The target is a prophage protein from Enterobacterales: MRKEKCLEDAMNQVLQAQAVLSVWLKTTTTDDGDVPDMIDAVMTILNGAADVIAEHIPTGAGAENE

The starting antibody Fv, its heavy chain (HC) and light chain (LC) each numbered sequentially: VH: QVQLQESGGGLVNLGGSMTLSCVASGFTDKIKYMSWVRQTPEKTLELVAAIRPLSSFTYYPDTLKGRVTISRDNAKKTLYLQMSSLNFEDTALYYCARQDYGEDGFLYWGQGTTVTVSS VL: DIELTQSPPSLPVSLGDQVSISCRSSQSLLGSNKENYLHWYLQKPGQSPKLVIYKASNRASGVPDRFSGSGSGTDFTLKISRVAAEDLGLYFCSQGYTHLHTFGSGTKLEIK

All structures and effects described here are computed predictions, untested by experiment.

Problem: Would LC tyrosine 37 to leucine with LC tyrosine 97 to serine be considered an affinity-maturing change?

Solution: No, it sharply erodes predicted affinity, and the starting design remains the template. There, LC Tyr37 hydrogen-bonds to target Asp31, and the two tyrosines together cover target Thr29, Thr30 and Asp31. The candidate cannot be placed reliably, perhaps because smaller side chains leave this loop unsupported.

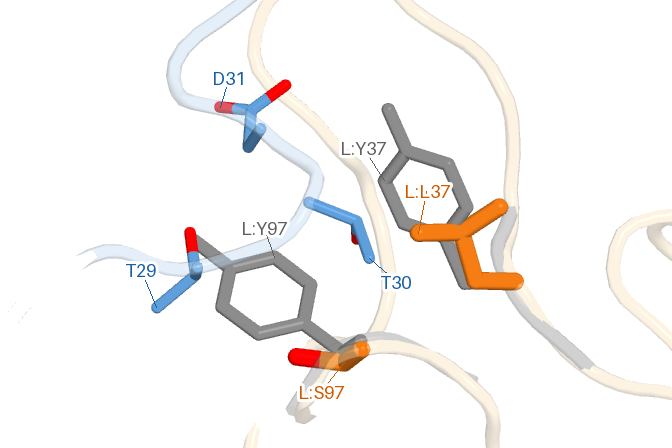
LC tyrosine 37 to leucine and tyrosine 97 to serine, overlaid on the template's pose, with old side chains gray, new ones orange and target Thr29, Thr30 and Asp31 blue. Each close-up shows one of several predicted models, with close polar atoms joined by dashes; a bond that most other predictions lack is treated as absent in the text.

Problem: Does combining HC leucine 54 to histidine, HC phenylalanine 57 to tyrosine and LC glycine 96 to leucine strengthen or weaken the complex?

Solution: It greatly weakens the modelled complex. In the template, HC Leu54 grazes the target, HC Phe57 rests against target Ser22, Leu25, Lys26 and Met43, and the LC Gly96 backbone hydrogen-bonds to target Thr30. Added bulk may crowd these sites, but there is no dependable structure to check.

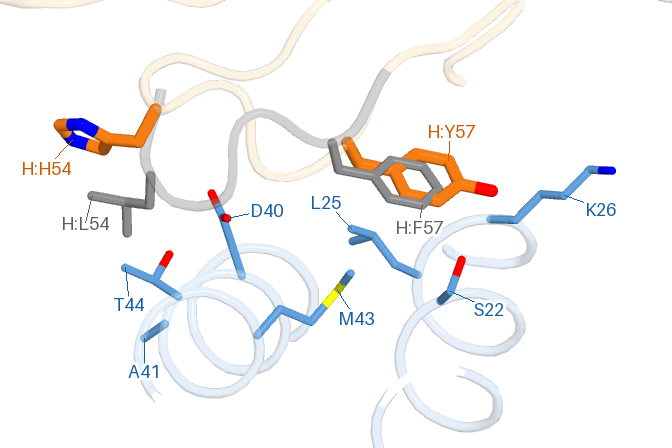
HC phenylalanine 57 to tyrosine and leucine 54 to histidine, near target Leu25, Lys26, Asp40 and Thr44.

Problem: What is the net effect on binding of HC arginine 52 to phenylalanine with LC serine 32 to histidine?

Solution: A predicted net loss. HC Phe52 keeps arginine's packing against target Leu25, Pro36 and Asp40 but gives up its salt bridges to Asp37 and Asp40. LC His32 preserves the hydrogen bonds to target Asp31, so the missing charge is the likelier cause.

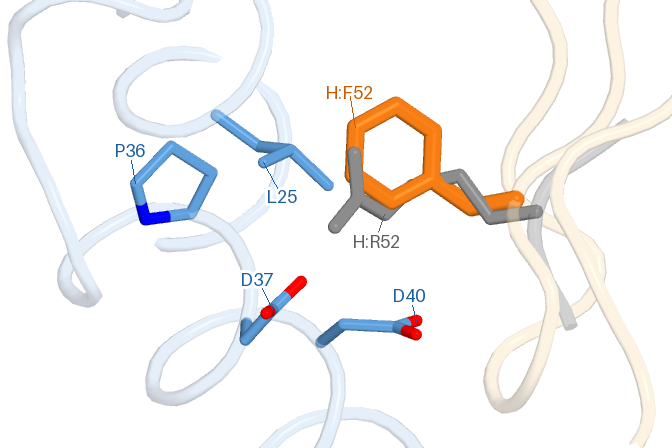
HC arginine 52 to phenylalanine, beside target Leu25, Pro36, Asp37 and Asp40.

Problem: What happens to binding if we go with HC arginine 52 to lysine, LC glycine 31 to proline and LC glycine 96 to glutamine?

Solution: Predicted binding gets much weaker, and no convincing arrangement emerges. Lysine keeps the charge but lacks arginine's broad, flat tip, while replacing the glycines could strain the LC loops facing target Thr30 and Asp31. These possibilities cannot be separated here.

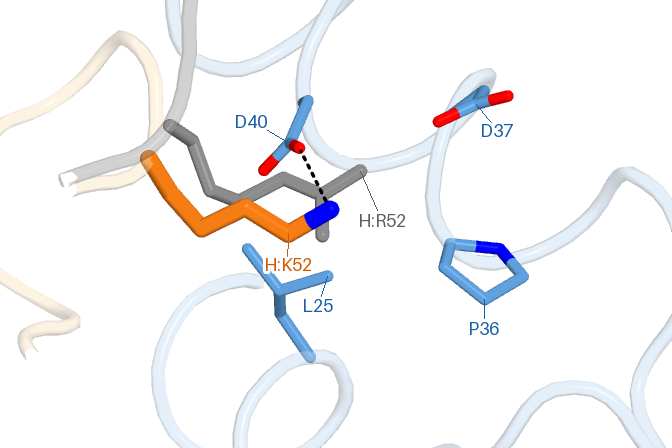
HC arginine 52 to lysine, beside target Leu25, Pro36, Asp37 and Asp40.

Problem: Tell me whether LC asparagine 33 to lysine with LC histidine 99 to tyrosine affects binding.

Solution: It seems to: predicted binding improves, and this candidate becomes the template. LC His99 hydrogen-bonds to target Thr28 and touches Thr29 and Pro36, whereas tyrosine lies against Thr29 and Thr30. The larger ring may suit these threonines enough to offset the lost bonds. LC position 33 only brushes target Asp31 either way, though lysine could add some attraction. Elsewhere, HC Phe57 loses contact with target Met43.

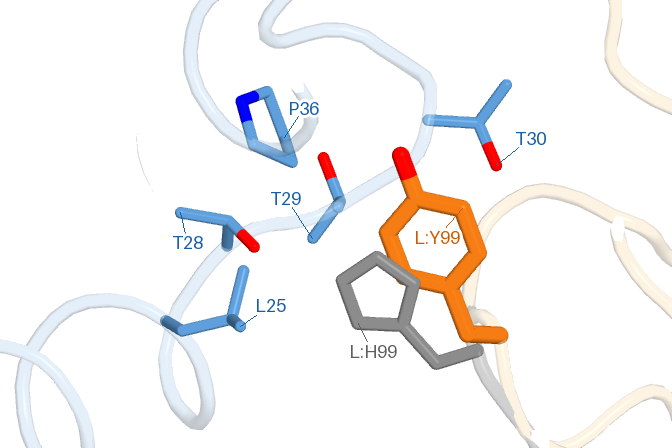
LC histidine 99 to tyrosine, with target Thr28, Thr29, Thr30 and Pro36.

Problem: Would you expect HC arginine 52 to histidine with LC serine 32 to histidine to loosen the binder's hold?

Solution: Yes, the computed hold loosens greatly, leaving the pose uncertain. Histidine is shorter than arginine and mostly neutral, so it probably cannot replace the salt bridges to target Asp37 and Asp40. Whether LC His32 keeps serine's bonds to target Asp31 this time is unknown.

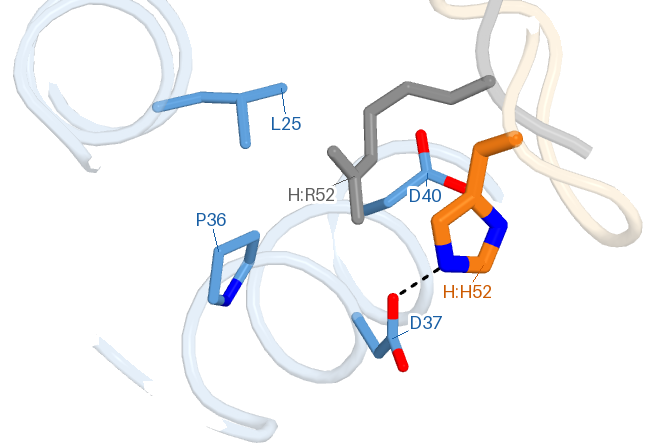
HC arginine 52 to histidine, beside target Leu25, Pro36, Asp37 and Asp40.

Problem: Would LC tyrosine 37 to serine with LC tyrosine 99 to glutamine count as affinity maturation?

Solution: No, predicted affinity erodes badly. The mutations remove two rings lining target Thr29 through Asp31, and serine is probably too short to inherit the hydrogen bond to Asp31. Without a trustworthy pose, this remains an inference from the old contacts.

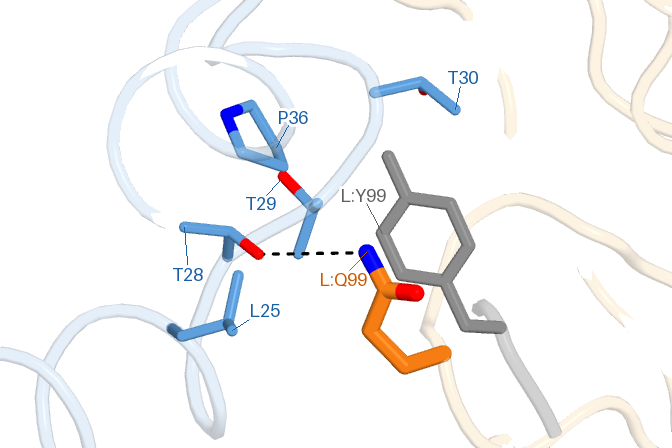
LC tyrosine 99 to glutamine, with target Thr28, Thr29, Thr30 and Pro36.

Problem: Does HC arginine 52 to phenylalanine with HC serine 56 to asparagine strengthen or weaken the complex?

Solution: It weakens the predicted complex substantially. HC Asn56 keeps serine's hydrogen bonding to target Asp40, adds a bond to Thr44 and touches Met43. HC Phe52, however, again forfeits both salt bridges, and the extra neutral contacts apparently cannot compensate on this acidic helix.

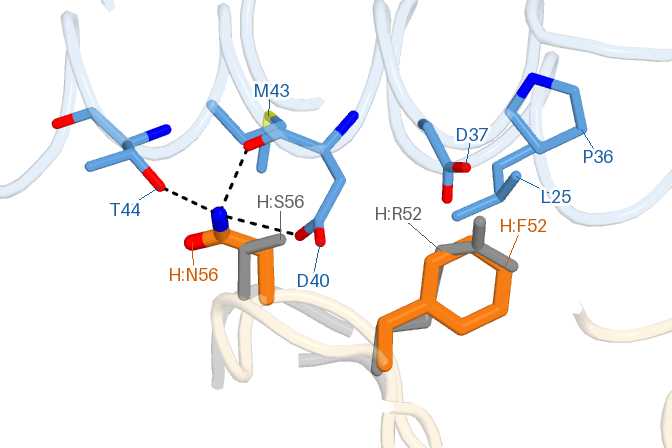
HC arginine 52 to phenylalanine and serine 56 to asparagine, near target Asp37, Asp40, Met43 and Thr44.

Problem: What is the net effect when the template takes HC phenylalanine 57 to leucine and LC tyrosine 97 to phenylalanine?

Solution: A large net loss in computed binding. HC Leu57 still meets target Leu25 and Lys26 but no longer reaches Ser22, while LC Phe97 retains tyrosine's contacts. Reduced HC packing may contribute, but the contacts do not fully explain so large a drop.

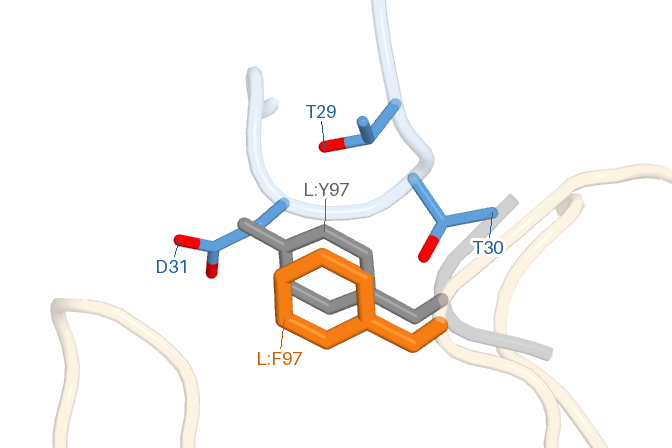
LC tyrosine 97 to phenylalanine, against target Thr29, Thr30 and Asp31.

Problem: What happens to binding with HC phenylalanine 57 to tyrosine and LC glycine 31 to aspartate?

Solution: It is predicted to get far weaker, with no well-defined placement. The added hydroxyl may fit poorly where HC Phe57 meets target Ser22, Leu25 and Lys26. LC Gly31 sits near target Asp31, so an aspartate there could also be repelled.

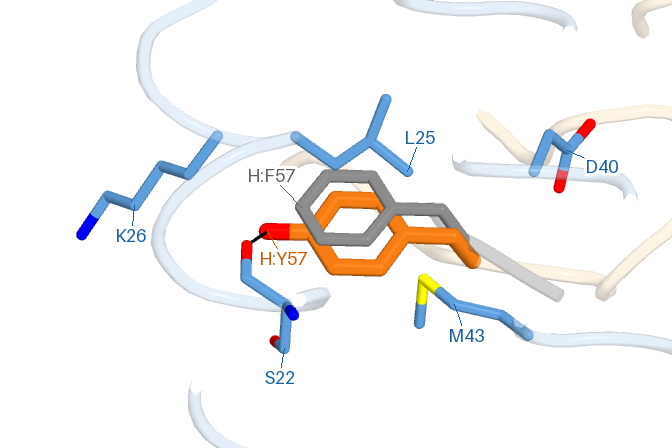
HC phenylalanine 57 to tyrosine, near target Ser22, Leu25, Lys26 and Met43.

Problem: Tell me whether HC tyrosine 33 to isoleucine, HC tyrosine 101 to lysine and LC lysine 34 to glycine together affect binding.

Solution: They seem to: modelled binding improves, and all three enter the template. None of the old residues touches the target consistently, and of the new ones only HC Lys101 does, forming salt bridges with target Asp34 and Asp37. That pairing is a plausible source of the gain, though it is not tested alone. Elsewhere, HC Arg52 loses its bridge to target Asp40, while new contacts include HC Asp104 against target Thr30.

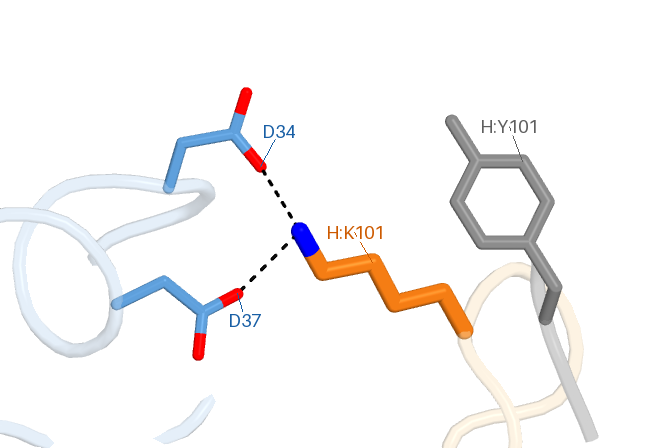
HC tyrosine 101 to lysine, with the old binder overlaid on the new pose beside target Asp34 and Asp37.

Problem: Would you expect HC aspartate 104 to glutamate, LC glycine 31 to isoleucine and LC tyrosine 97 to phenylalanine to loosen the hold?

Solution: Yes, the predicted hold loosens. LC Ile31 gains packing against target Asp31 and LC Phe97 keeps tyrosine's contacts, but HC Glu104 lets go of target Thr30. LC Tyr37 and Gly96 also lose their hydrogen bonds to target Asp31 and Thr30, respectively, suggesting that this loop is less well seated.

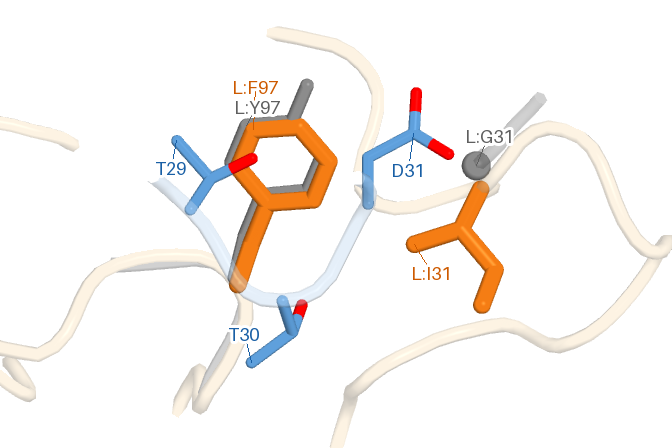
LC tyrosine 97 to phenylalanine and glycine 31 to isoleucine, around target Thr29, Thr30 and Asp31.

Problem: Would HC lysine 30 to serine, HC leucine 54 to glutamine and HC serine 56 to glycine be considered affinity-maturing?

Solution: Yes, they mature predicted affinity and are carried forward. HC position 30 has no stable contact either way. HC Gln54 keeps leucine's contact with target Thr44 but not those with Asp40 and Ala41, and HC Gly56 drops a hydrogen bond to target Asp40. The HC Ser55 backbone gains one to target Asn47. Glycine may let the binder loop settle more comfortably, but the contacts, mostly losses, do not explain the gain.

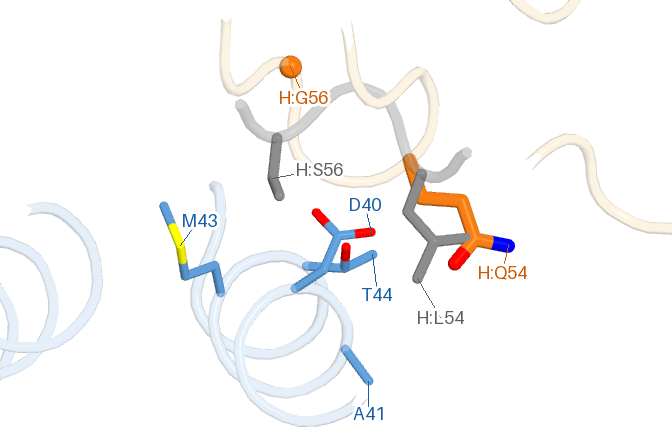
HC leucine 54 to glutamine and serine 56 to glycine, along target Asp40, Ala41, Met43 and Thr44.

Problem: Does combining HC arginine 52 to phenylalanine, HC glutamine 54 to leucine and HC glycine 102 to serine strengthen or weaken the complex?

Solution: It markedly weakens the modelled complex. HC Leu54 recovers contact with target Asp40 and Ala41, and HC position 102 stays off the interface. HC Phe52 packs as arginine does but cannot bridge to target Asp37, again pointing to charge.

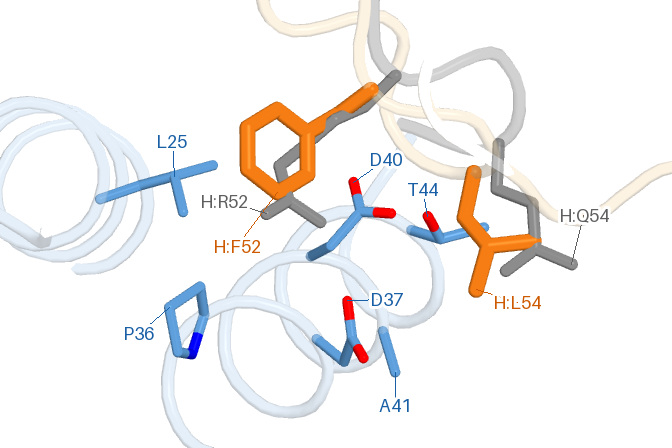
HC arginine 52 to phenylalanine and glutamine 54 to leucine, near target Asp37, Asp40, Ala41 and Thr44.

Problem: What is the net effect of HC lysine 32 to arginine, HC arginine 52 to glycine and HC glycine 102 to serine?

Solution: A large predicted loss. HC Gly52 surrenders both arginine's packing and its salt bridge, and HC Ser55 loses its hydrogen bonds to target Asp40, Thr44 and Asn47. Neither HC Arg32 nor HC Ser102 engages the target steadily, so they seem to offer little in return.

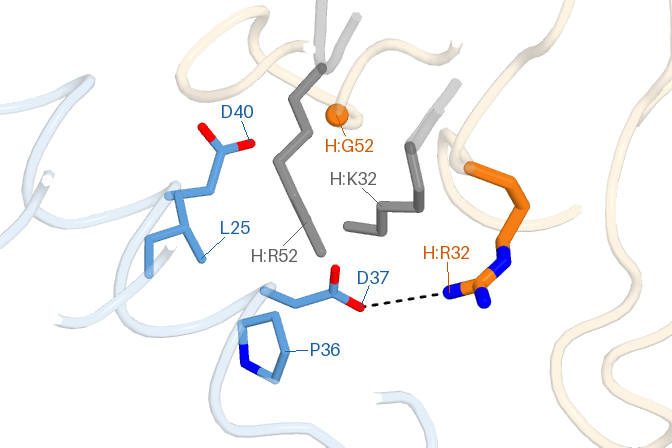
HC arginine 52 to glycine and lysine 32 to arginine, with target Leu25, Pro36, Asp37 and Asp40.

The best design overall is the thirteenth candidate: VH: QVQLQESGGGLVNLGGSMTLSCVASGFTDSIKIMSWVRQTPEKTLELVAAIRPQSGFTYYPDTLKGRVTISRDNAKKTLYLQMSSLNFEDTALYYCARQDKGEDGFLYWGQGTTVTVSS VL: DIELTQSPPSLPVSLGDQVSISCRSSQSLLGSKGENYLHWYLQKPGQSPKLVIYKASNRASGVPDRFSGSGSGTDFTLKISRVAAEDLGLYFCSQGYTYLHTFGSGTKLEIK

It carries HC Ser30, Ile33, Gln54, Gly56 and Lys101 with LC Lys33, Gly34 and Tyr99. Its interface is confidently modelled, and its predicted binding is far better than the starting design's.

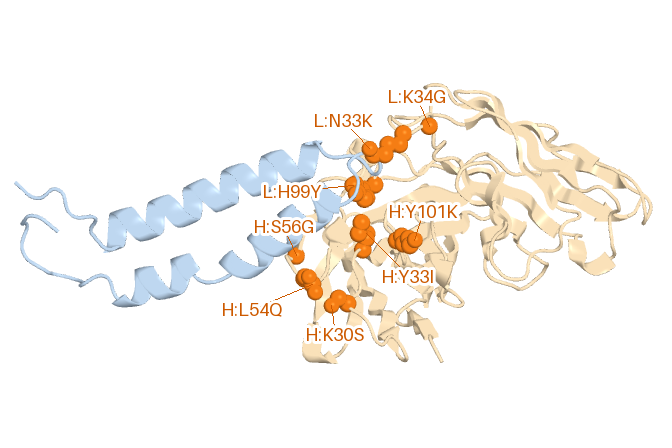
The final complex, with the target pale blue, the binder pale orange and mutated side chains as orange spheres.

Against this target, the predictions favor positive charge facing the acidic patch around Asp34, Asp37 and Asp40. HC Arg52 combines packing with a salt bridge, and HC Lys101 adds bridges of its own. Nearby, they favor a small hydrogen-bonding serine at HC 55 and phenylalanine at HC 57 against the helix bearing target Leu25. The target loop from Thr29 to Asp31 appears best held by tyrosine rings at LC 37, 97 and 99, supported by hydrogen bonds from LC Ser32 and the LC Gly96 backbone.

The predictions most consistently disfavor replacing HC Arg52, even with lysine. Candidates that change HC Phe57, strip the LC rings or enlarge LC Gly31 or Gly96 also fare worse. Because every candidate combines mutations, these single-position preferences remain inferences.